# Reading an antibody interface with a VapC toxin, change by change

The target was a VapC family toxin from a type II toxin-antitoxin system in Roseobacteraceae. The site was a largely helical surface, with adjoining loops and strands, that mixed hydrophobic and charged side chains.

Target sequence: MKPVVLDTNALAMVLTDDRRLPDEIRTTISNAPRTSISAISFYEIGQKVRLGKWDAMAKFAPDLVEIVVADGFDLISLSPDQAVRASLLEWSHRDPFDRMIAAVAIGENAHLASSDAAFDELKDVTRVWA

Starting antibody Fv: VH: EVQLVESGGGLVQPGGSLRLSCAASGFDVEANYMHWVRQAPGKGLEWVGWIFADADSTDYADSVKGRFTISADTSKNTAYLQMNSLRAEDTAVYYCARGRRLLIYWGQGTLVTVSS VL: DIQMTQSPSSLSASVGDRVTITCRASQDVKRFRAWYQQKPGKAPKLLIYSTHMLFSGVPSRFSGSGSGTDFTLTISSLQPEDFATYYCQQNFRTPPTFGQGTKVEIK

Here is the predicted structure of the unmutated complex.
């Protein structure tokens, strides 16, 4: 089984015990040899909380790194090379967070746990969602 | 700075009750699983239960189900362990711990002695 | 419940020795293997999570490994501050369970 990288929304579903997270994805995350969160997801959560656009995550944001580690996730930095690859992906999707998360998943040779089917347009990304 | 301070331990007779408090600072109790773990004198660690107040969720070890209740007051950033129908085998140092799957920060512990 | 069996229950070693502590789970616990250190009169501290990941501030002389039901904690060069009791833990399924502990004494 390959490692798994979660996108930002999947992470939020895990942290809030959201019923929208499929049981098959909970099983995939538990069975993966490694599960990882990109540094980009931390920025995305913090920014959206600061802007008042993600109230459900407000209580998690101040200590987010420690909370994520406490759930057994590995943390992945974004390298300059991954940032350049993210910006140059042949993909019409404009969201810089999603582009950077995709580049991290490719660099980790990992499945991407995401409910967003836009990632299916990327040949080098294997999205998993039930 | 993360701190967890347990209080409320003491001597109690079998069948009695006791309430422990875990005052937390430096993090939001509601966003974390708050665990209770106990250690009998000279023995190993035994998980007691947790509360995740964000989802209004609790779970307990079989050895304490129906006798112990974990709660939280998020306005005071404090978790509680209500222990009822206490038995001699409940004698232990009780720790609270912050975490989720992992217990990343622990308090100093408070001793509960159940004896006639 | 998943049973955790540690060995040895105690050991004595000299500063600079390589120390290995073994834990066996009654079933496969996937990556959810952790190690805690407890000094006398103190609460436990997390050392290793996800089988091999060092928690923040833990010296690199500590390492973890394992798969299936068997996993180990290794201290590559024992230091005086490593005198403590070590507990393995599984956090794959509720209830999380601990090994009985291994007391490491400095000769």
């Amino acid at each position: 089984m390959k490692p798994v990288v979660l996108d930002t929304n999947a992470l939020a579903m895990v942290l809030t015990d959201d019923r929208r997270l499929p049981d098959e994805i909970r099983t995939t995350i538990s069975n993966a040899p490694r599960t990882s969160i990109s540094a980009i997801s931390f920025y995305e959560i913090g920014q959206k909380v600061r802007l008042g656009k993600w109230d459900a995550m407000a209580k998690f944001a101040p200590d987010l790194v420690e909370i994520v580690v406490a759930d057994g996730f590995d943390l992945i930095s974004l390298s300059p090379d991954q940032a350049v690859r993210a910006s140059l992906l042949e993909w019409s999707h404009r969201d810089p967070f999603d582009r950077m998360i995709a580049a991290v998943a490719i660099g980790e040779n990992a499945h991407l746990a995401s409910s967003d089917a836009a990632f299916d347009e990327l040949k080098d990304v294997t999205r998993v969602w039930a | 700075e993360v701190q967890l301070v347990e209080s409320g331990g003491g001597l109690v007779q079998p069948g009695g009750s006791l309430r422990l408090s875990c005052a937390a600072s430096g993090f939001d109790v509601e966003a974390n699983y708050m665990h209770w773990v106990r250690q009998a004198p000279g023995k190993g660690l035994e998980w007691v239960g947790w509360i995740f107040a964000d989802a209004d969720s609790t779970d307990y070890a079989d050895s304490v189900k129906g006798r112990f209740t974990i709660s939280a007051d998020t306005s005071k950033n404090t978790a509680y362990l209500q222990m009822n129908s206490l038995r001699a085998e409940d004698t232990a140092v009780y720790y609270c711990a912050r975490g989720r799957r992992l217990l990343i920060y622990w308090g100093q512990g408070t001793l509960v002695t159940v004896s006639s | 419940d998943i049973q955790m069996t540690q060995s040895p229950s105690s050991l004595s070693a000299s500063v600079g020795d390589r120390v290995t502590i073994t834990c066996r789970a009654s079933q496969d616990v996937k990556r959810f293997r952790a190690w805690y250190q407890q000094k006398p009169g103190k609460a436990p501290k997390l050392l290793i999570y996800s089988t091999h990941m060092l928690f923040s501030g833990v010296p690199s002389r500590f390492s973890g490994s394992g798969s299936g039901t068997d996993f180990t904690l290794t201290i590559s060069s024992l230091q005086p501050e490593d005198f403590a009791t070590y507990y393995c833990q599984q956090n794959f399924r509720t209830p999380p369970t601990f090994g009985q502990g291994t007391k490491v004494e400095i000769k």

None of these antibodies was made or assayed, so every structure and outcome is a computed prediction. Numbering runs sequentially along each chain, without an antibody numbering scheme.

In the starting model, the first two heavy-chain loops faced target Lys59 and Phe60, while the third lay along the helix bearing Glu66, Ile67, Ala70 and Asp71. The light chain met the target from Ile29 to Thr35 and around Gly72. Each variant was built on the best design so far, called the working design, and compared with it.

## Heavy-chain phenylalanine 27 to histidine and arginine 100 to leucine

Changing heavy-chain phenylalanine 27 to histidine and arginine 100 to leucine gave a variant far inferior by the score. No reliable bound arrangement emerged. Phe27 had only grazed target Asp63, but Arg100 had hydrogen-bonded to the backbone of target Val14 and Leu15, formed a salt bridge with Asp71, and rested against Leu15, Ile67 and Ala70. Leucine can supply neither the charge nor the hydrogen bonds, making it the likelier culprit, although the two changes were not separated.

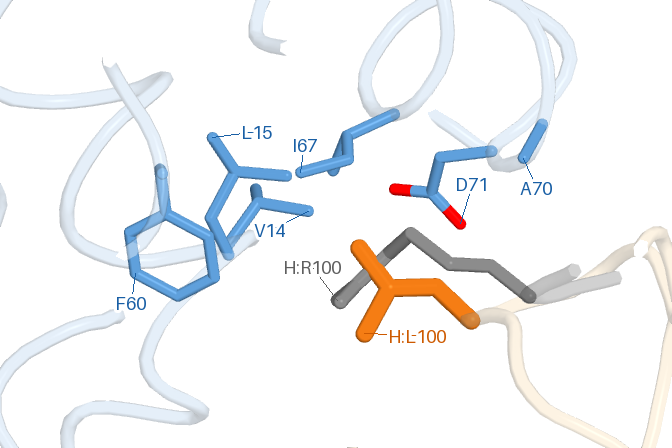
Heavy-chain arginine 100 to leucine is shown near target Val14, Leu15, Phe60, Ile67, Ala70 and Asp71, with the old side chain gray, the new one orange and target residues blue. The close-ups each come from a single predicted structure, whose polar contacts are dashed; the text goes by what most predictions agree on, which may be fewer bonds.

## Heavy-chain arginine 101 to histidine

With heavy-chain arginine 101 changed to histidine, the variant was far inferior by the score. Histidine nevertheless kept both the backbone-to-backbone hydrogen bond with target Ala70 and the contact with Asp71. Neighboring Arg100 lost its bond to target Val14, but the contacts hardly explained so large a drop. Possibly a mostly neutral histidine suited the acidic surroundings of Asp71 less well.

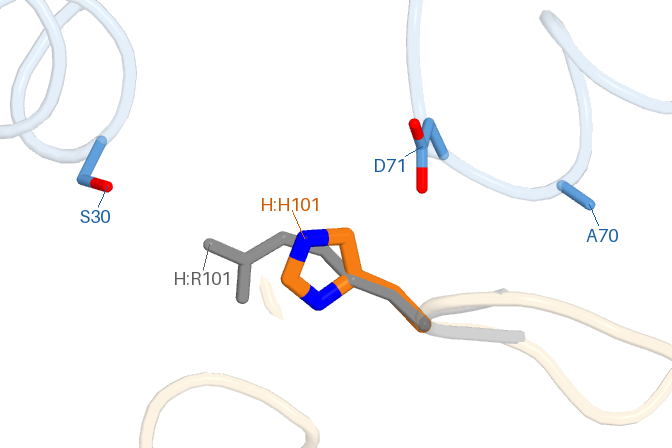
Heavy-chain arginine 101 to histidine is shown with target Ser30, Ala70 and Asp71.

## Light-chain lysine 30 to arginine

Light-chain lysine 30 to arginine left the score about level, and the working design stayed as it was. Lysine had brushed target Ser30 and Asn31, whereas arginine hydrogen-bonded to Asn31. An exposed hydrogen bond often just replaces one with water, which may be why it brought no clear gain.

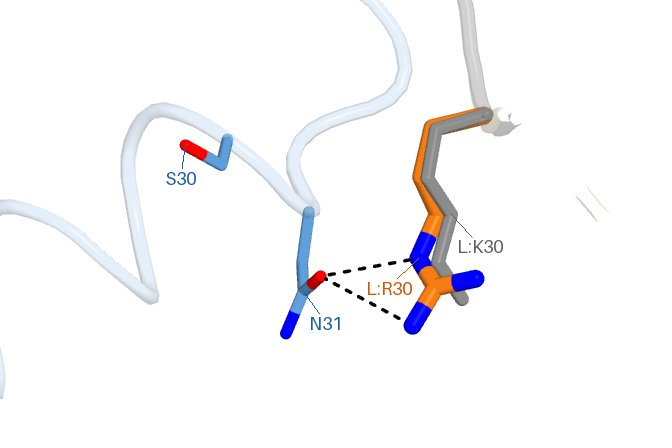
Light-chain lysine 30 to arginine appears beside target Ser30 and Asn31.

## Heavy-chain phenylalanine 52 to leucine

The variant carrying heavy-chain phenylalanine 52 to leucine was far inferior by the score. The original ring had rested against target Phe60, and with leucine the antibody could not be placed with confidence. Both residues are hydrophobic, so the result suggested that the size and flat face of the ring mattered.

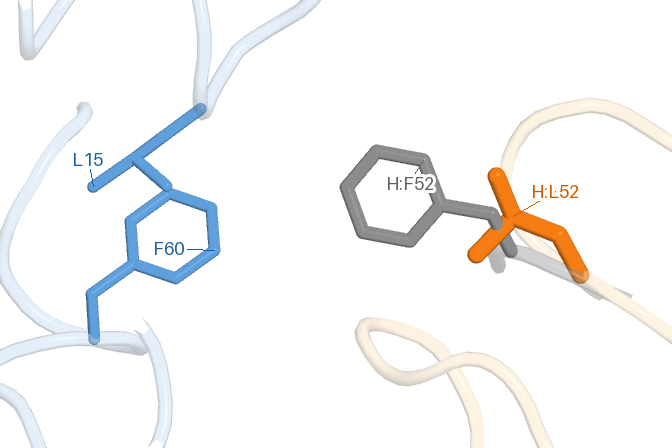
Heavy-chain phenylalanine 52 to leucine is drawn with target Leu15 and Phe60.

## Light-chain phenylalanine 32 to tryptophan

Changing light-chain phenylalanine 32 to tryptophan produced a variant superior by the score, which became the working design. Phenylalanine had contacted only target Ser30. Tryptophan kept that contact, reached Asp71 and Gly72, and hydrogen-bonded to the Ser30 backbone. Heavy-chain Arg101 also gained a hydrogen bond to Ser30. The indole probably helped by offering a broader surface and an NH donor that phenylalanine lacks.

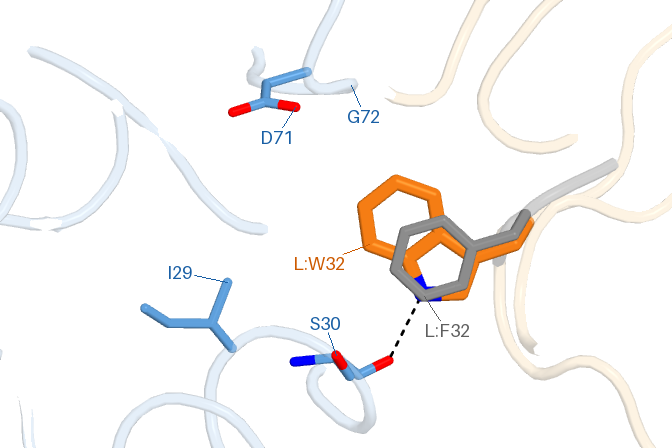
Light-chain phenylalanine 32 to tryptophan is shown among target Ile29, Ser30, Asp71 and Gly72.

## Heavy-chain glutamate 30 to tryptophan and arginine 100 to leucine

Together, heavy-chain glutamate 30 to tryptophan and arginine 100 to leucine were far inferior by the score. The prediction yielded no dependable complex. Two salt bridges had been removed, from Glu30 to target Lys59 and from Arg100 to target Asp71, along with the arginine's bonds to the target backbone. A second collapse involving Leu100 strengthened the suspicion that arginine was needed, but Trp30 could also have contributed.

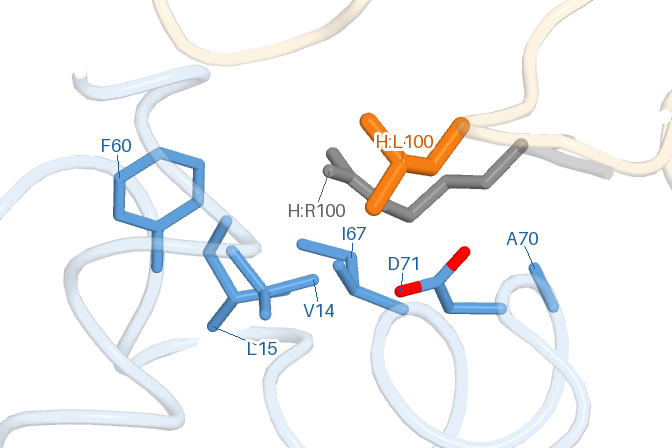
Heavy-chain arginine 100 to leucine is drawn with target Val14, Leu15, Phe60, Ile67, Ala70 and Asp71.

## Light-chain arginine 31 to lysine and serine 50 to phenylalanine

Light-chain arginine 31 to lysine, paired with serine 50 to phenylalanine, proved far inferior by the score. The binding arrangement became uncertain. Arg31 had hydrogen-bonded to target Thr35 and the backbone of Ile29 and Ala32, while Ser50 had bonded to the backbone of target Gly72. Lysine keeps the charge but cannot spread its donors as widely, and phenylalanine replaces a small hydroxyl with a bulky ring. Either change could have been responsible.

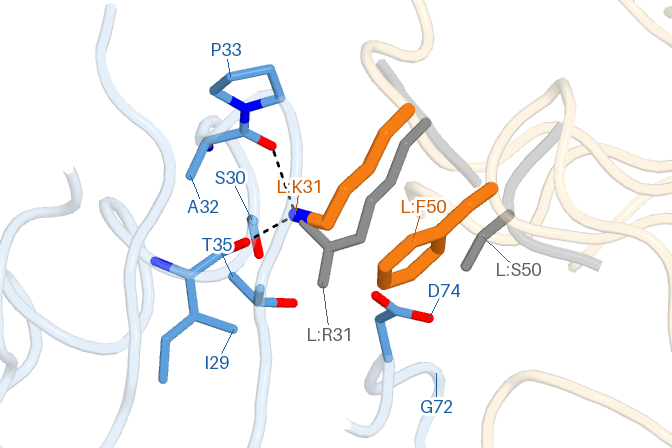
Light-chain arginine 31 to lysine and serine 50 to phenylalanine are shown with target Ile29, Ser30, Ala32, Pro33, Thr35, Gly72 and Asp74.

## Light-chain phenylalanine 92 to tyrosine

By the score, light-chain phenylalanine 92 to tyrosine was about equivalent to the working design, and it was not kept. The ring still lay against target Ser30, and tyrosine added a hydrogen bond to Asn31. As with light-chain Arg30, bonding to this asparagine brought no evident benefit.

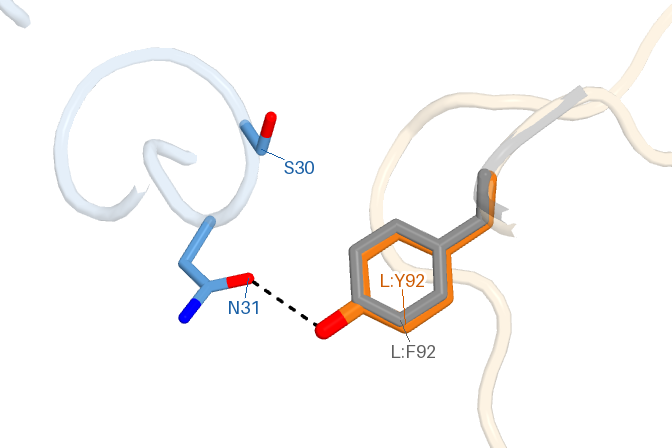
Light-chain phenylalanine 92 to tyrosine appears with target Ser30 and Asn31.

## Heavy-chain asparagine 32 to histidine

Heavy-chain asparagine 32 to histidine was superior by the score and joined light-chain Trp32 in the working design. Asparagine had scarcely reached target Ile67. Histidine settled against both Ile67 and Asp63 and hydrogen-bonded to the latter. A polar ring plausibly suited this meeting of hydrophobic and acidic neighbors.

The gain came despite losses elsewhere. Heavy-chain Arg100 gave up its bond to target Val14, and light-chain Trp32 and Tyr49 lost contact with target Asp71 and Val69, respectively.

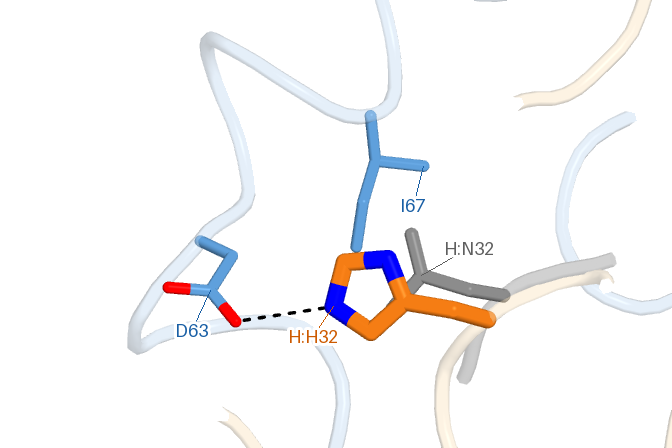
Heavy-chain asparagine 32 to histidine is shown beside target Asp63 and Ile67.

## Heavy-chain phenylalanine 52 to arginine and isoleucine 104 to valine

A variant combining heavy-chain phenylalanine 52 to arginine with isoleucine 104 to valine was inferior by the score. Phe52 had sat against target Thr16 and Phe60, but arginine only skimmed these and Asp17. Nearby, heavy-chain Glu30 lost its salt bridge to target Lys59, and Asp54 lost contact with Phe60. Val104 still met target Ala70 and also touched Glu66, and the light chain gained a few contacts. The losses clustered around position 52, implicating the missing ring without isolating it.

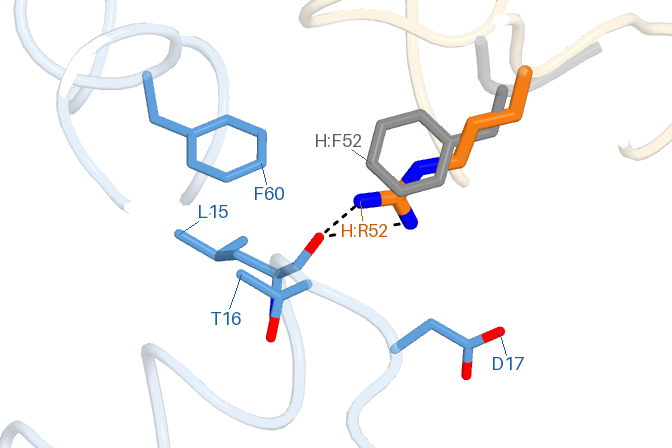
Heavy-chain phenylalanine 52 to arginine is drawn with target Leu15, Thr16, Asp17 and Phe60.

## Heavy-chain alanine 31 to proline and aspartate 54 to tyrosine

Changing heavy-chain alanine 31 to proline and aspartate 54 to tyrosine made the variant superior by the score, and both changes were carried forward. Proline retained alanine's contacts with target Lys59 and Phe60 and added Ile67. Tyrosine gave up aspartate's salt bridge to Lys59, but lay against target Thr16 and Phe60 and hydrogen-bonded to the Ala56 backbone. Meanwhile, heavy-chain Asp28 formed a new salt bridge with Lys59.

The pair probably covered the hydrophobic patch more fully while leaving the lysine with acidic partners. Neither change could be credited alone.

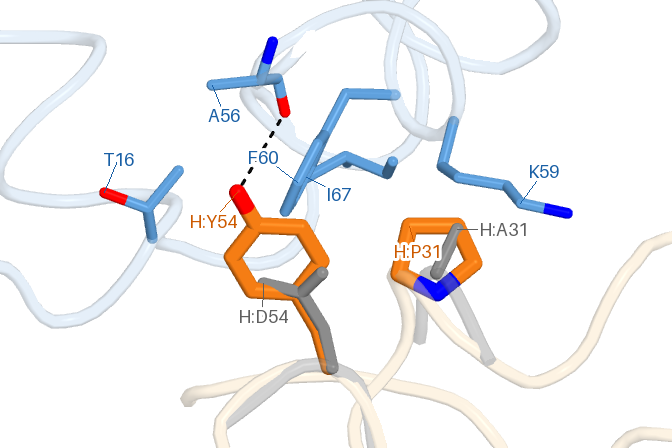
Heavy-chain aspartate 54 to tyrosine and alanine 31 to proline are shown with target Thr16, Ala56, Lys59, Phe60 and Ile67.

## Light-chain lysine 30 to threonine

The score was essentially unchanged by light-chain lysine 30 to threonine, so lysine remained. It had been resting on target Asn31, whereas the shorter threonine made only glancing contact with Ser30 and Asn31. Light-chain Trp32 also lost its packing against target Ser30. With arginine and threonine both tolerated, this position seemed to demand neither length nor charge.

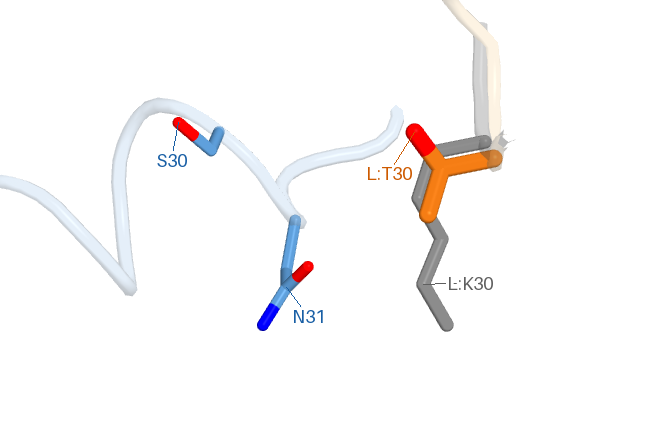
Light-chain lysine 30 to threonine appears near target Ser30 and Asn31.

## Heavy-chain phenylalanine 52 to threonine

Heavy-chain phenylalanine 52 to threonine was inferior by the score. The ring had by now covered target Thr16, Asp17 and Phe60, while threonine held no lasting contact with the target. Light-chain Arg31 also shifted, trading target Pro33 and Gly72 for Ile29 and closer contact with Thr35.

Leucine, arginine and threonine had each appeared in an inferior variant, consistent with a preference for an aromatic ring. The contacts did not reveal why leucine, tried in an earlier working design, fared worst.

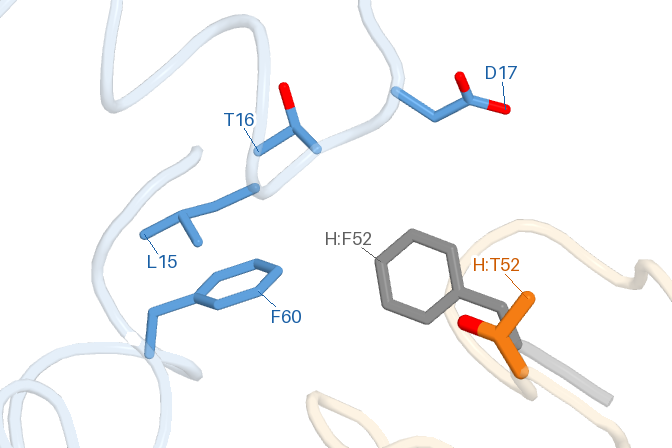
Heavy-chain phenylalanine 52 to threonine is drawn with target Leu15, Thr16, Asp17 and Phe60.

## Heavy-chain isoleucine 104 to valine

On its own, heavy-chain isoleucine 104 to valine was comparable to the working design by the score and was not adopted. One carbon smaller, valine made only faint contact with target Ala70, where isoleucine had fitted closely. Heavy-chain Arg100 regained its bond to target Val14, and light-chain Arg31 shifted as in the preceding variant. This tolerance suggested that Arg52 had caused the decline when the two changes were paired.

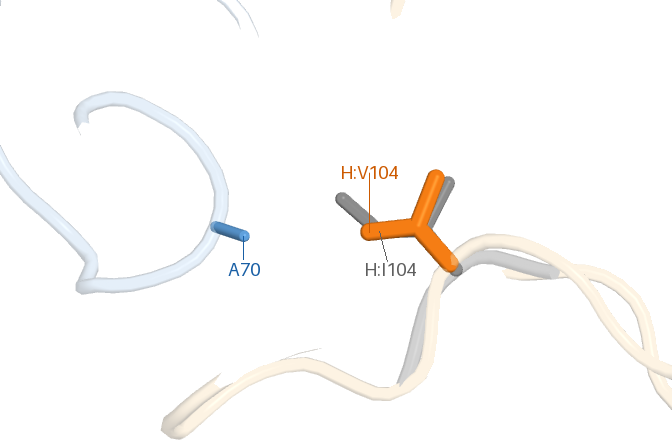
Heavy-chain isoleucine 104 to valine is shown beside target Ala70.

## The resulting design

The best design carried light-chain Trp32 and heavy-chain Pro31, His32 and Tyr54. It was far superior to the starting antibody by the score, and its interface was predicted with confidence.

Final sequence: VH: EVQLVESGGGLVQPGGSLRLSCAASGFDVEPHYMHWVRQAPGKGLEWVGWIFAYADSTDYADSVKGRFTISADTSKNTAYLQMNSLRAEDTAVYYCARGRRLLIYWGQGTLVTVSS VL: DIQMTQSPSSLSASVGDRVTITCRASQDVKRWRAWYQQKPGKAPKLLIYSTHMLFSGVPSRFSGSGSGTDFTLTISSLQPEDFATYYCQQNFRTPPTFGQGTKVEIK

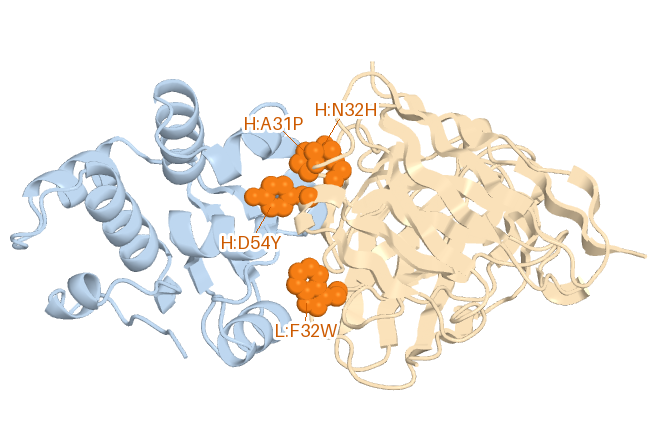
The whole final complex is shown with the target pale blue, the antibody pale orange and side chains that differ from the start as orange spheres.

## What this target wants from a binder

The predictions favored rings around target Thr16, Phe60 and Ile67: phenylalanine at heavy-chain 52, the pairing of Pro31 with Tyr54, and histidine at 32, which also bonded to target Asp63. Near target Ser30 and Gly72, they favored a large aromatic with a hydrogen-bond donor, light-chain Trp32.

Complementary charges framed these contacts, with heavy-chain Asp28 and Glu30 facing target Lys59, Arg98 facing Glu66, and Arg100 facing Asp71. The backbone of heavy-chain Arg101 and Leu102 hydrogen-bonded to target Ala70.

The predictions argued against non-aromatic residues at heavy-chain 52 and histidine at 101. They also supported keeping heavy-chain Arg100 and light-chain Arg31 and Ser50, although these were only changed in pairs. Light-chain 30 and 92 and heavy-chain 104 tolerated the substitutions tried, and extra hydrogen bonds to target Asn31 offered no clear predicted gain in binding.